# Reshaping a nanobody against a glutaredoxin domain

The surface this nanobody covers has two parts: a helical face rich in charged side chains, and adjoining loops that are largely nonpolar. It belongs to a glutaredoxin domain-containing protein from unclassified Theionarchaea. All structures and binding outcomes here are computed, and none is measured.

Target sequence: MNYSLDKYTTHVKGENRGNIVMFTLNSCPWCRKTKQLLNTIGVEYSYVDIDCAAREDRQRLMETLEKWNPACIFPTVVINKDQCISGHNQFRIREALEKHQSTVDKEN

Starting nanobody: QVQLQESGGGLVQAGGSLRLSCVASGRIDDSFRMVWFRQAPGKERKFVAAILSTTTQYAESVKGRFTISRDNAKNTVHLQMNSLKPEDTAVYYCHSIDRRDLLMYWGKGTQVTVSS

A model of the two together, with the target as the first chain:
């Protein structure tokens, strides 16, 4: 477990549509718009504002992001520790959430 | 503050090669993650390759054909593009991230056109 990731993670309550983690910058308008999108959809997610972390922890957080998304675009949305969506991409985000919801419904 | 300028683009036949360069106006060192992106007409800007120190990463579509490298003494990053295909046609952008302060910079882009 990445200690720096846990320390800086904010959890937002909502409907469980999979494990959703966002790597963000507090200073990034597109990151805020993506949070607004997820809030409007009402899904549960977590995010890490890397620029709000202490300077000594930022390198470890960036290393984590770089493993998921070599492009290092903000925001980065990681779904189920598998799918990575770069940037504020409303279509791809909604598409990914729909596919996960269908899978969860069938397993229940 | 860093300014990035790409060069080396042009028109090349399929199967050919080009070498792109990205020169930084300010100092870049091993704390900088350097990235090439490309954007075809009407498409989203897509990741091509990245280098941090000596560690490299590539988009699947270019693995084995493209090579990213850096020369810190000259503040330059290169993208060697071999076995070019028409689908590689795009504007290629250089991008930098200083991992210490999270400042990011973009170049203006250089056009690469691959004819069949």
């Amino acid at each position: 477990m990445n200690y720096s990731l846990d320390k800086y993670t904010t959890h937002v309550k909502g409907e469980n549509r999979g494990n959703i983690v966002m790597f963000t910058l507090n200073s990034c308008p597109w990151c805020r718009k993506t949070k607004q999108l997820l809030n409007t959809i009402g899904v549960e997610y977590s995010y890490v504002d890397i620029d709000c972390a202490a300077r000594e922890d930022r390198q470890r957080l960036m290393e984590t992001l770089e493993k998921w998304n070599p492009a290092c675009i903000f925001p980065t949305v990681v779904i189920n520790k598998d799918q990575c969506i770069s940037g504020h991409n409303q279509f791809r985000i909604r598409e990914a959430l729909e596919k996960h919801q269908s899978t969860v419904d069938k397993e229940n | 503050q860093v300014q990035l300028q790409e060069s080396g683009g042009g028109l090349v036949q399929a199967g050919g090669s080009l070498r792109l360069s990205c020169v930084a106006s300010g100092r870049i060192d091993d704390s900088f993650r350097m990235v090439w992106f490309r954007q075809a007409p009407g498409k989203e800007r897509k990741f091509v390759a990245a280098i941090l120190s000596t560690t490299t990463q590539y988009a699947e579509s270019v693995k084995g054909r493209f090579t990213i490298s850096r020369d810190n003494a000259k503040n330059t990053v290169h993208l060697q593009m071999n076995s070019l295909k028409p689908e590689d046609t795009a504007v290629y952008y250089c991008h930098s991230i200083d991992r210490r302060d999270l400042l990011m910079y973009w170049g203006k882009g250089t056009q690469v056109t691959v004819s069949s």

Numbering runs sequentially along each chain and follows no antibody scheme. At the start, binder R33, Q57 and R99 gather around target E66, while framework residues F37 and F47 rest on the target's P70–I73 loop. From CDR3, I97 meets target C72, M104 meets target F74, and L102 lies against target I50, D51 and M62. Each trial modifies the current lead, initially this starting design, and is compared with it.

## Trial 1: A50I

Incorporating A50I is predicted to reduce affinity sharply. The binder's alanine, in CDR2, only grazes target P70, and the variant has no reliable pose. A branched side chain may crowd the target loop there.

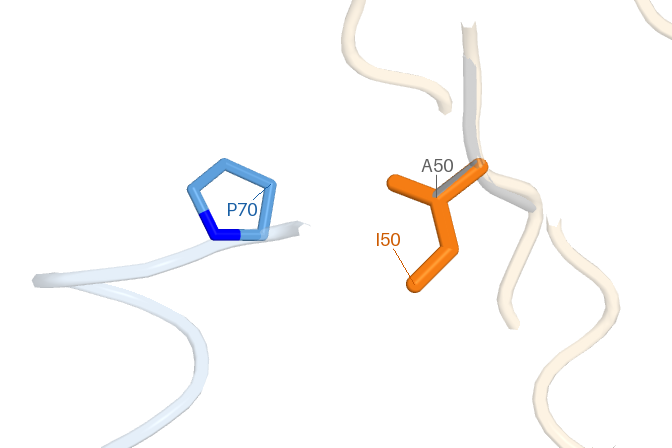
A50I overlaid on the earlier pose near P70, with the old side chain gray, the new one orange and target residues blue. Dashes in these pictures mark polar contacts in a single prediction; the discussion ignores those that don't recur across predictions.

## Trial 2: R99W

When introduced into this binder, R99W greatly impairs predicted binding. The CDR3 arginine lies against target E66 and forms a salt bridge with it, which tryptophan cannot do. The variant's placement is too uncertain to show whether that loss is the cause.

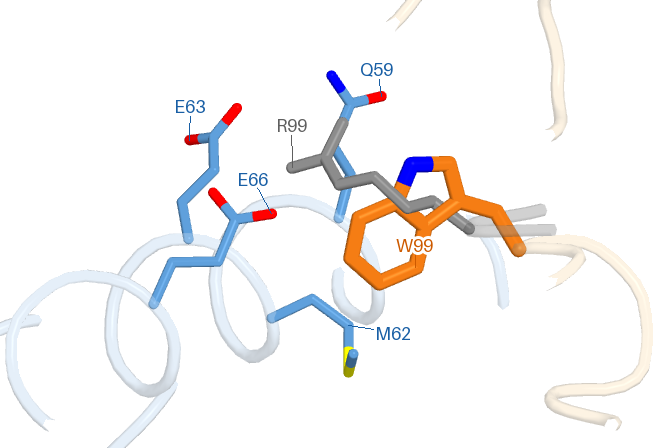
R99W with target Q59, M62, E63 and E66.

## Trial 3: R99K

With R99K, modelled affinity falls steeply. Lysine keeps the charge that pairs with target E66, yet no dependable complex emerges. Positive charge alone appears insufficient at this position.

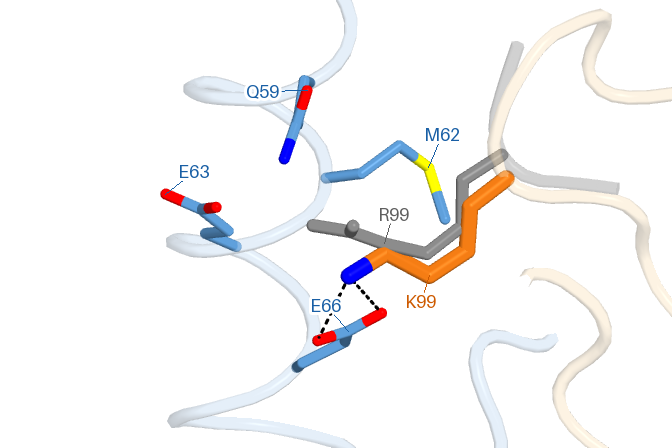
R99K with target Q59, M62, E63 and E66.

## Trial 4: R33W

Incorporating R33W is expected to weaken binding severely. This CDR1 arginine touches target E66, P70 and C72 and hydrogen-bonds to the P70 backbone. A rigid indole may be unable to reproduce that reach, although the model gives no trustworthy pose to check.

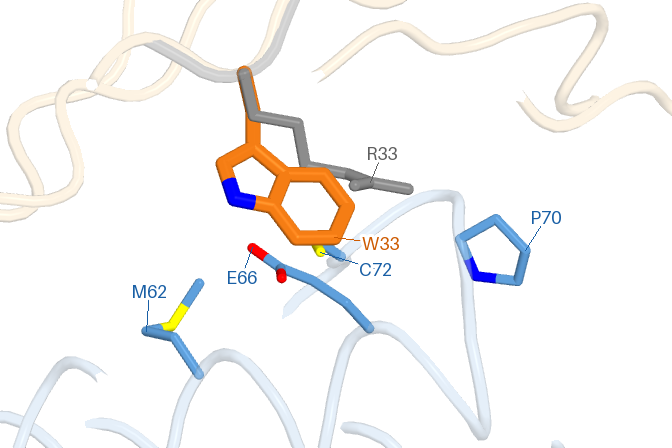
R33W overlaid on the earlier pose, with target M62, E66, P70 and C72.

## Trial 5: R33V+R99N+L102P

Introduced together, R33V+R99N+L102P greatly impair computed binding. They remove both arginines beside target E66 and the leucine against target I50 and M62, and proline also restricts the CDR3 backbone. The pose is unresolved, and the loss cannot be assigned to one replacement.

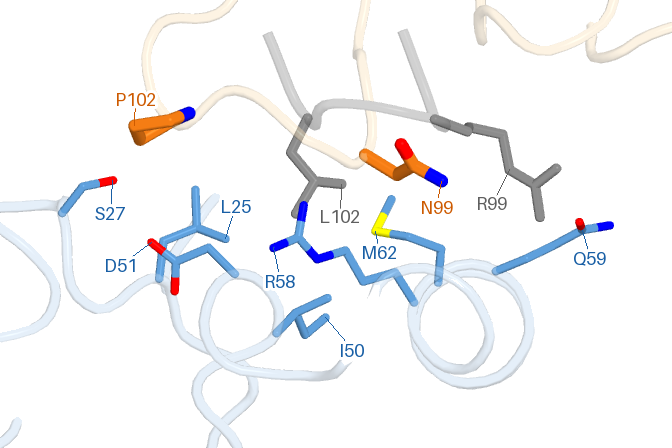
R99N and L102P overlaid on the earlier pose, with target residues including I50, D51, Q59 and M62.

## Trial 6: R33W+R99H+L102F

With R33W+R99H+L102F, predicted affinity drops far below the lead's. Rings replace three flexible side chains that contact the target, and the binder finds no convincing placement. R33W is already damaging alone, so this says little about the other two.

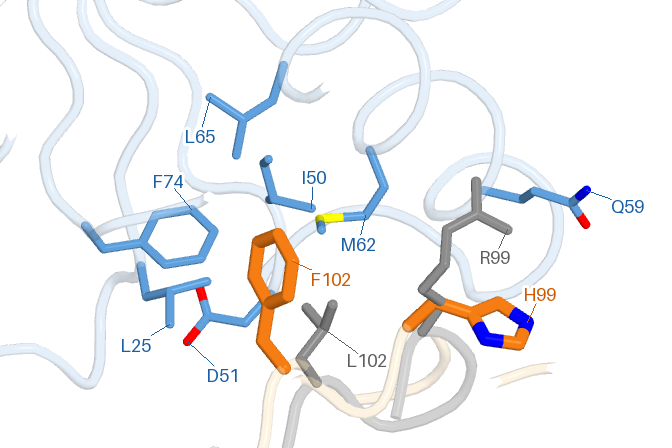
L102F and R99H overlaid on the earlier pose, with target residues including I50, Q59, M62 and F74.

## Trial 7: R33L+R100K+L102R

Incorporating R33L+R100K+L102R is predicted to cut affinity heavily. Leucine at binder position 33 has no side-chain donor for the target's P70 backbone, and arginine at 102 brings charge to a mostly nonpolar patch. Either could matter, as could the change at 100, but no credible pose is available to separate them.

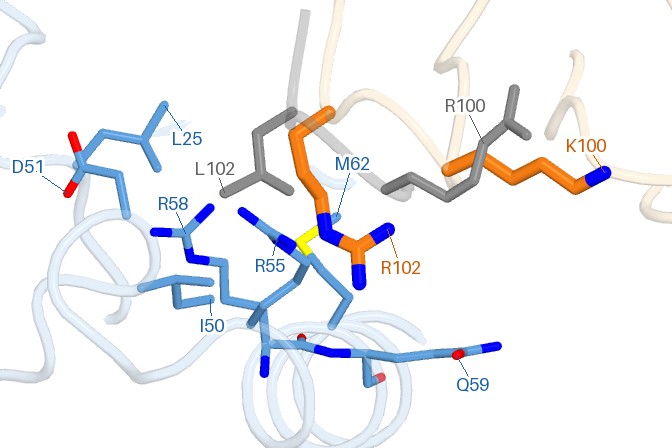
L102R and R100K with target residues including I50, D51, R55 and M62.

## Trial 8: R100W

On its own, R100W greatly impairs modelled binding. Binder R100 hydrogen-bonds to target R55 through its backbone, which tryptophan could in principle also do. The contacts do not explain why the pose becomes unreliable.

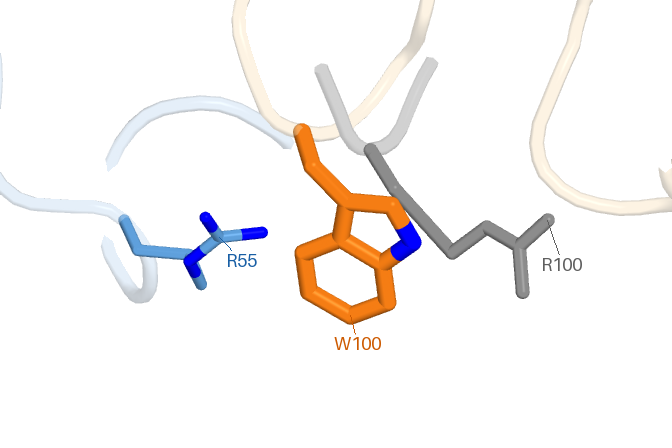
R100W with target R55.

## Trial 9: L52R

With L52R, predicted affinity rises. The CDR2 leucine hardly reaches target E66, whereas arginine lies against both E63 and E66 and forms salt bridges with them. A long cationic side chain plausibly suits these two acids, which sit a helical turn apart.

The neighbours rearrange as well. Binder R33 gains a salt bridge to target E66, R99 leaves E66 and engages target Q59, and R100 loses its backbone bond to target R55. L52R is carried forward in the current lead.

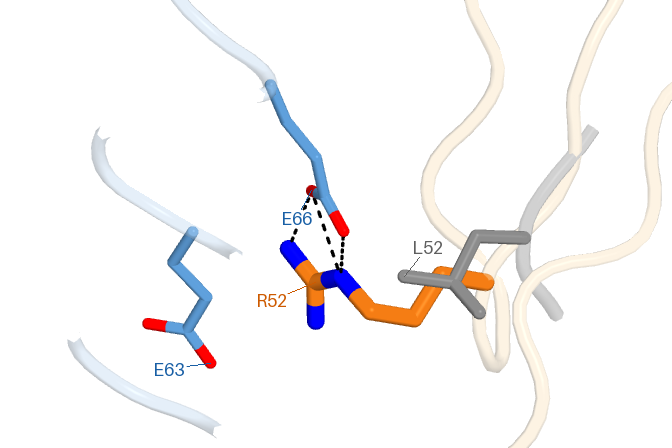
L52R with target E63 and E66.

## Trial 10: R99W

Incorporating R99W into this lead is predicted to reduce affinity. Here the arginine hydrogen-bonds to target Q59, touches M62 and pairs with E63. Tryptophan lies across M62, E63 and E66 without those polar bonds. Binder R52 also stops packing against the two glutamates, and R100 loses a backbone bond to target R58. The ring's new contacts seem not to repay these losses.

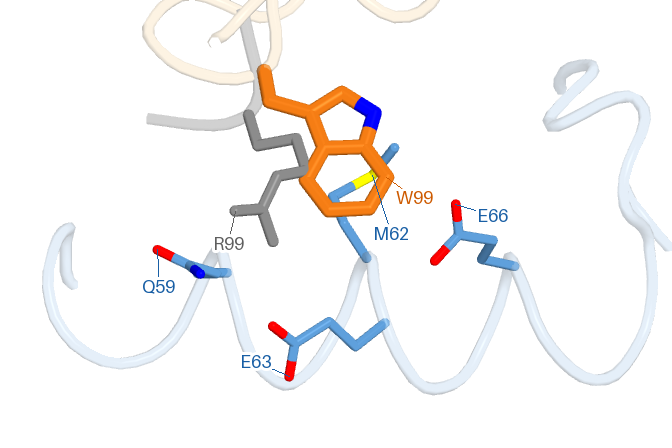
R99W with target Q59, M62, E63 and E66.

## Trial 11: S31V+R33D+R99M

When introduced into the lead, S31V+R33D+R99M severely impair predicted binding, leaving no clear pose. Binder S31 only brushes target Q59, but the other two replacements remove salt bridges to target E66 and E63. Aspartate at 33 might also repel E66, though its effect is not isolated.

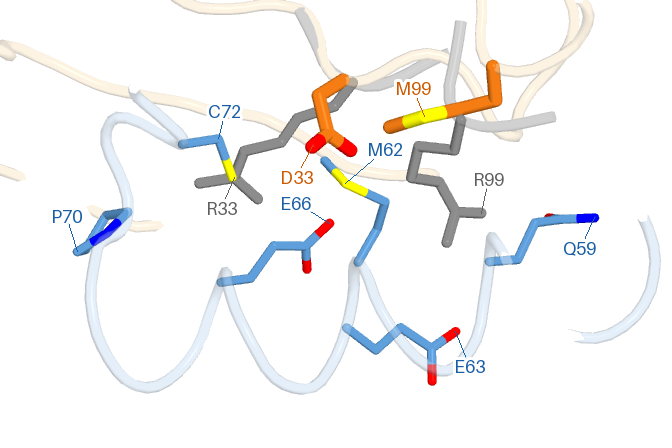
R99M and R33D overlaid on the earlier pose, with target residues including E63, E66, P70 and C72.

## Trial 12: Q57W

With Q57W, computed affinity falls a long way. The CDR2 glutamine hydrogen-bonds to the backbone of target E66 and rests on P70. Losing that bond may be costly in this setting, but the variant's pose is too uncertain to say.

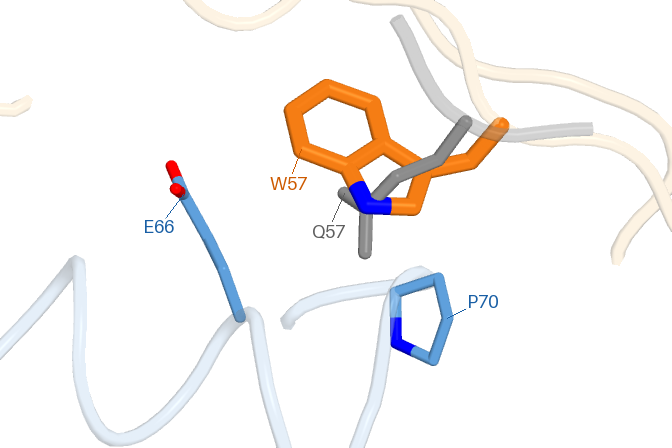
Q57W with target E66 and P70.

## Trial 13: R33K

Incorporating R33K is expected to reduce affinity sharply. Lysine could in principle keep both the salt bridge to target E66 and the hydrogen bond to the P70 backbone. Nevertheless, no reliable pose results, and the contacts offer no clear reason.

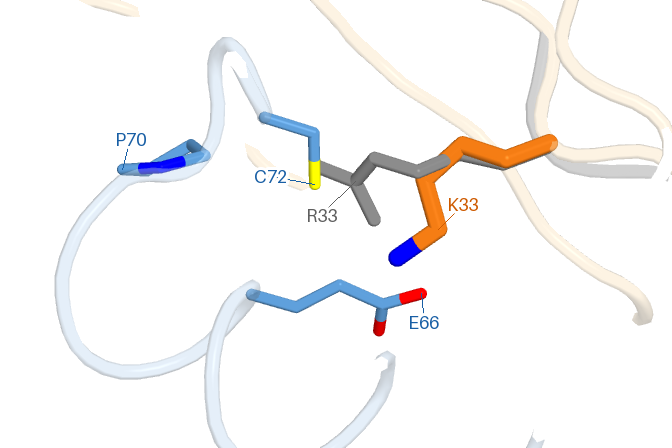
R33K overlaid on the earlier pose, with target E66, P70 and C72.

## Trial 14: R33K+Q57W+R99W

Introduced together, R33K+Q57W+R99W improve predicted binding, although each alone does worse than the same lead. Binder K33 keeps the salt bridge to target E66, the bond to the P70 backbone and the contact with C72. W57 lies against target E66 and P70, and W99 spreads over target Q59, M62, E66 and C72. Binder R52 gives up target E63 and its packing on E66, while framework E44 gains a hydrogen bond to target N89.

One possible reading is that the slimmer lysine leaves room for the two rings, which in turn shelter its polar bonds. No single replacement can take the credit, and all three pass into the current lead.

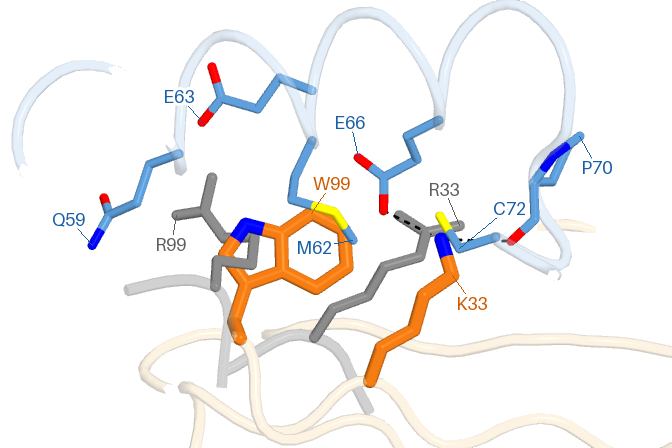
R99W and R33K with target Q59, M62, E63, E66, P70 and C72.

## Trial 15: W99R+L103D+M104S

With W99R+L103D+M104S, modelled affinity falls. The restored arginine pairs with target E63 and bonds to the Q59 backbone, but the tryptophan's broad packing is gone. Serine at 104 drops the contact with target F74, and neither residue at 103 holds a lasting contact. Binder D101 gains a salt bridge to target R55, and R52 again packs against target E66. The added polar bonds apparently fail to offset the lost coverage.

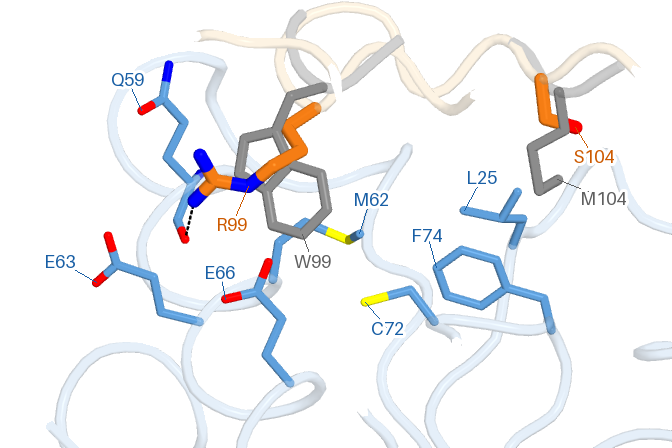
W99R and M104S with target residues including Q59, M62, E63 and F74.

## Trial 16: S53R+I97R+M104S

Incorporating S53R+I97R+M104S is predicted to boost affinity. Binder position 97 trades target C72 for F74, taking over the ring that M104 used to touch. Arginine can lie well against an aromatic face, and the small serine may make room for it. R53 only skims target Q59, and W99 loses target C72. The individual contributions are unknown, and all three replacements join the current lead.

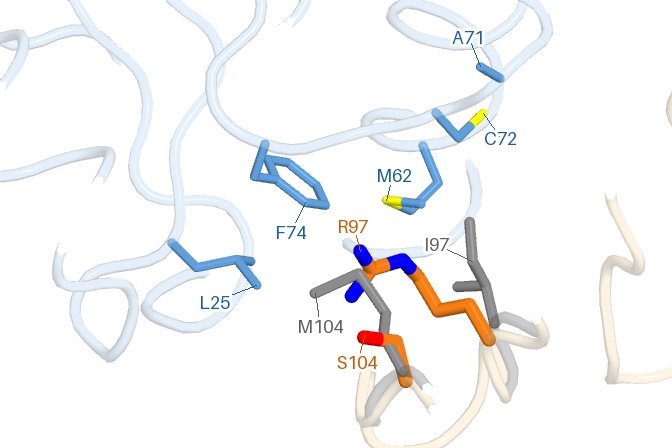
I97R and M104S with target L25, M62, A71, C72 and F74.

## Trial 17: R52F+R97I+L102Y

When introduced into this lead, R52F+R97I+L102Y greatly impair computed binding. They remove a salt bridge to target E66, take away the arginine on target F74 and put a larger ring by target I50 and M62. Without a dependable pose, any of these could be responsible.

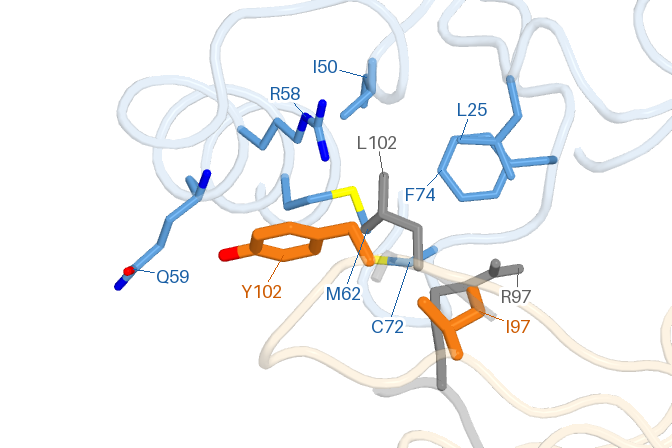
L102Y and R97I with target residues including I50, M62, C72 and F74.

## Trial 18: K33R+R52E+W57M

With K33R+R52E+W57M, predicted affinity falls steeply and the pose is unresolved. All three positions contact target E66. Glutamate at binder position 52 turns an attraction into a likely repulsion, but the other two replacements also disturb this interdependent cluster.

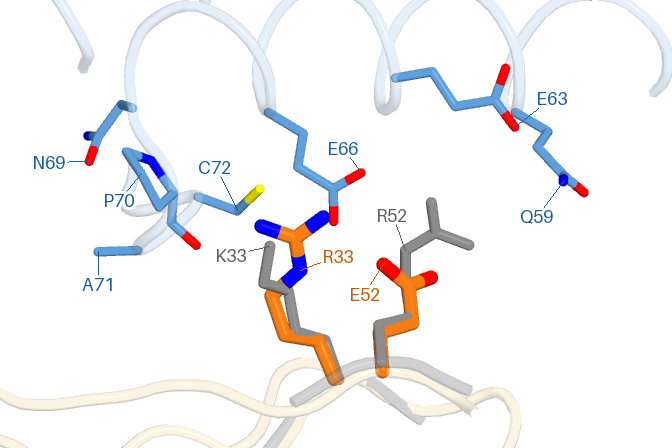
K33R and R52E overlaid on the earlier pose, with target residues including E63, E66, P70 and C72.

## Trial 19: L102D

Incorporating L102D is predicted to reduce affinity sharply. Leucine nestles against target I50, D51 and M62, whereas aspartate makes only a glancing contact with D51. Binder K33 picks up target P70, and W99 exchanges target Q59 for C72. The likely cost is lost nonpolar packing, compounded by a negative charge beside another acid.

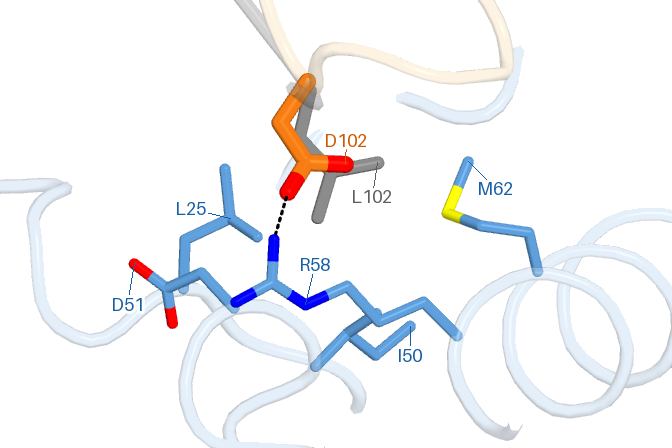
L102D with target L25, I50, D51, R58 and M62.

## The resulting design

The best design comes from trial 16 and carries R33K+L52R+S53R+Q57W+I97R+R99W+M104S. It is predicted to bind far better than the starting nanobody, and its interface is modelled with confidence.

Final sequence: QVQLQESGGGLVQAGGSLRLSCVASGRIDDSFKMVWFRQAPGKERKFVAAIRRTTTWYAESVKGRFTISRDNAKNTVHLQMNSLKPEDTAVYYCHSRDWRDLLSYWGKGTQVTVSS

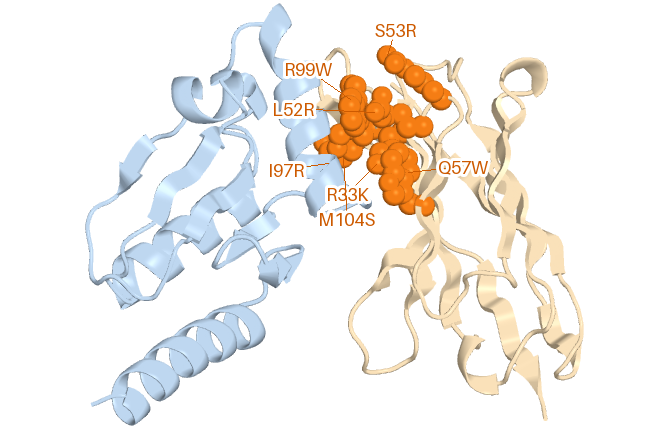
The final complex, with the target pale blue, the binder pale orange and side chains that differ from the start as orange spheres.

## What this target wants

The predictions favor surrounding target E66 with positive charge and aromatic surface. Binder K33 and R52 supply the salt bridges, and K33 also bonds to the target's P70 backbone. W57 covers target E66 and P70, while W99 covers Q59, M62, E63 and E66. Positions 33, 57 and 99 are best treated as a unit, since these residues are favored together and disfavored when introduced singly.

Around that centre, the models favor leucine at 102 against target I50 and M62, and arginine at 97 on target F74, so far supported only alongside R53 and S104. Framework F37 and F47 cover the target's P70–I73 loop, and E44 reaches target N89 and R92, though none of the three is varied here.

The predictions argue against aspartate at 102 and, in the starting design, against isoleucine at 50 or tryptophan at 33 or 100. Acidic residues facing target E66 also look unfavorable, although that evidence comes only from combined replacements.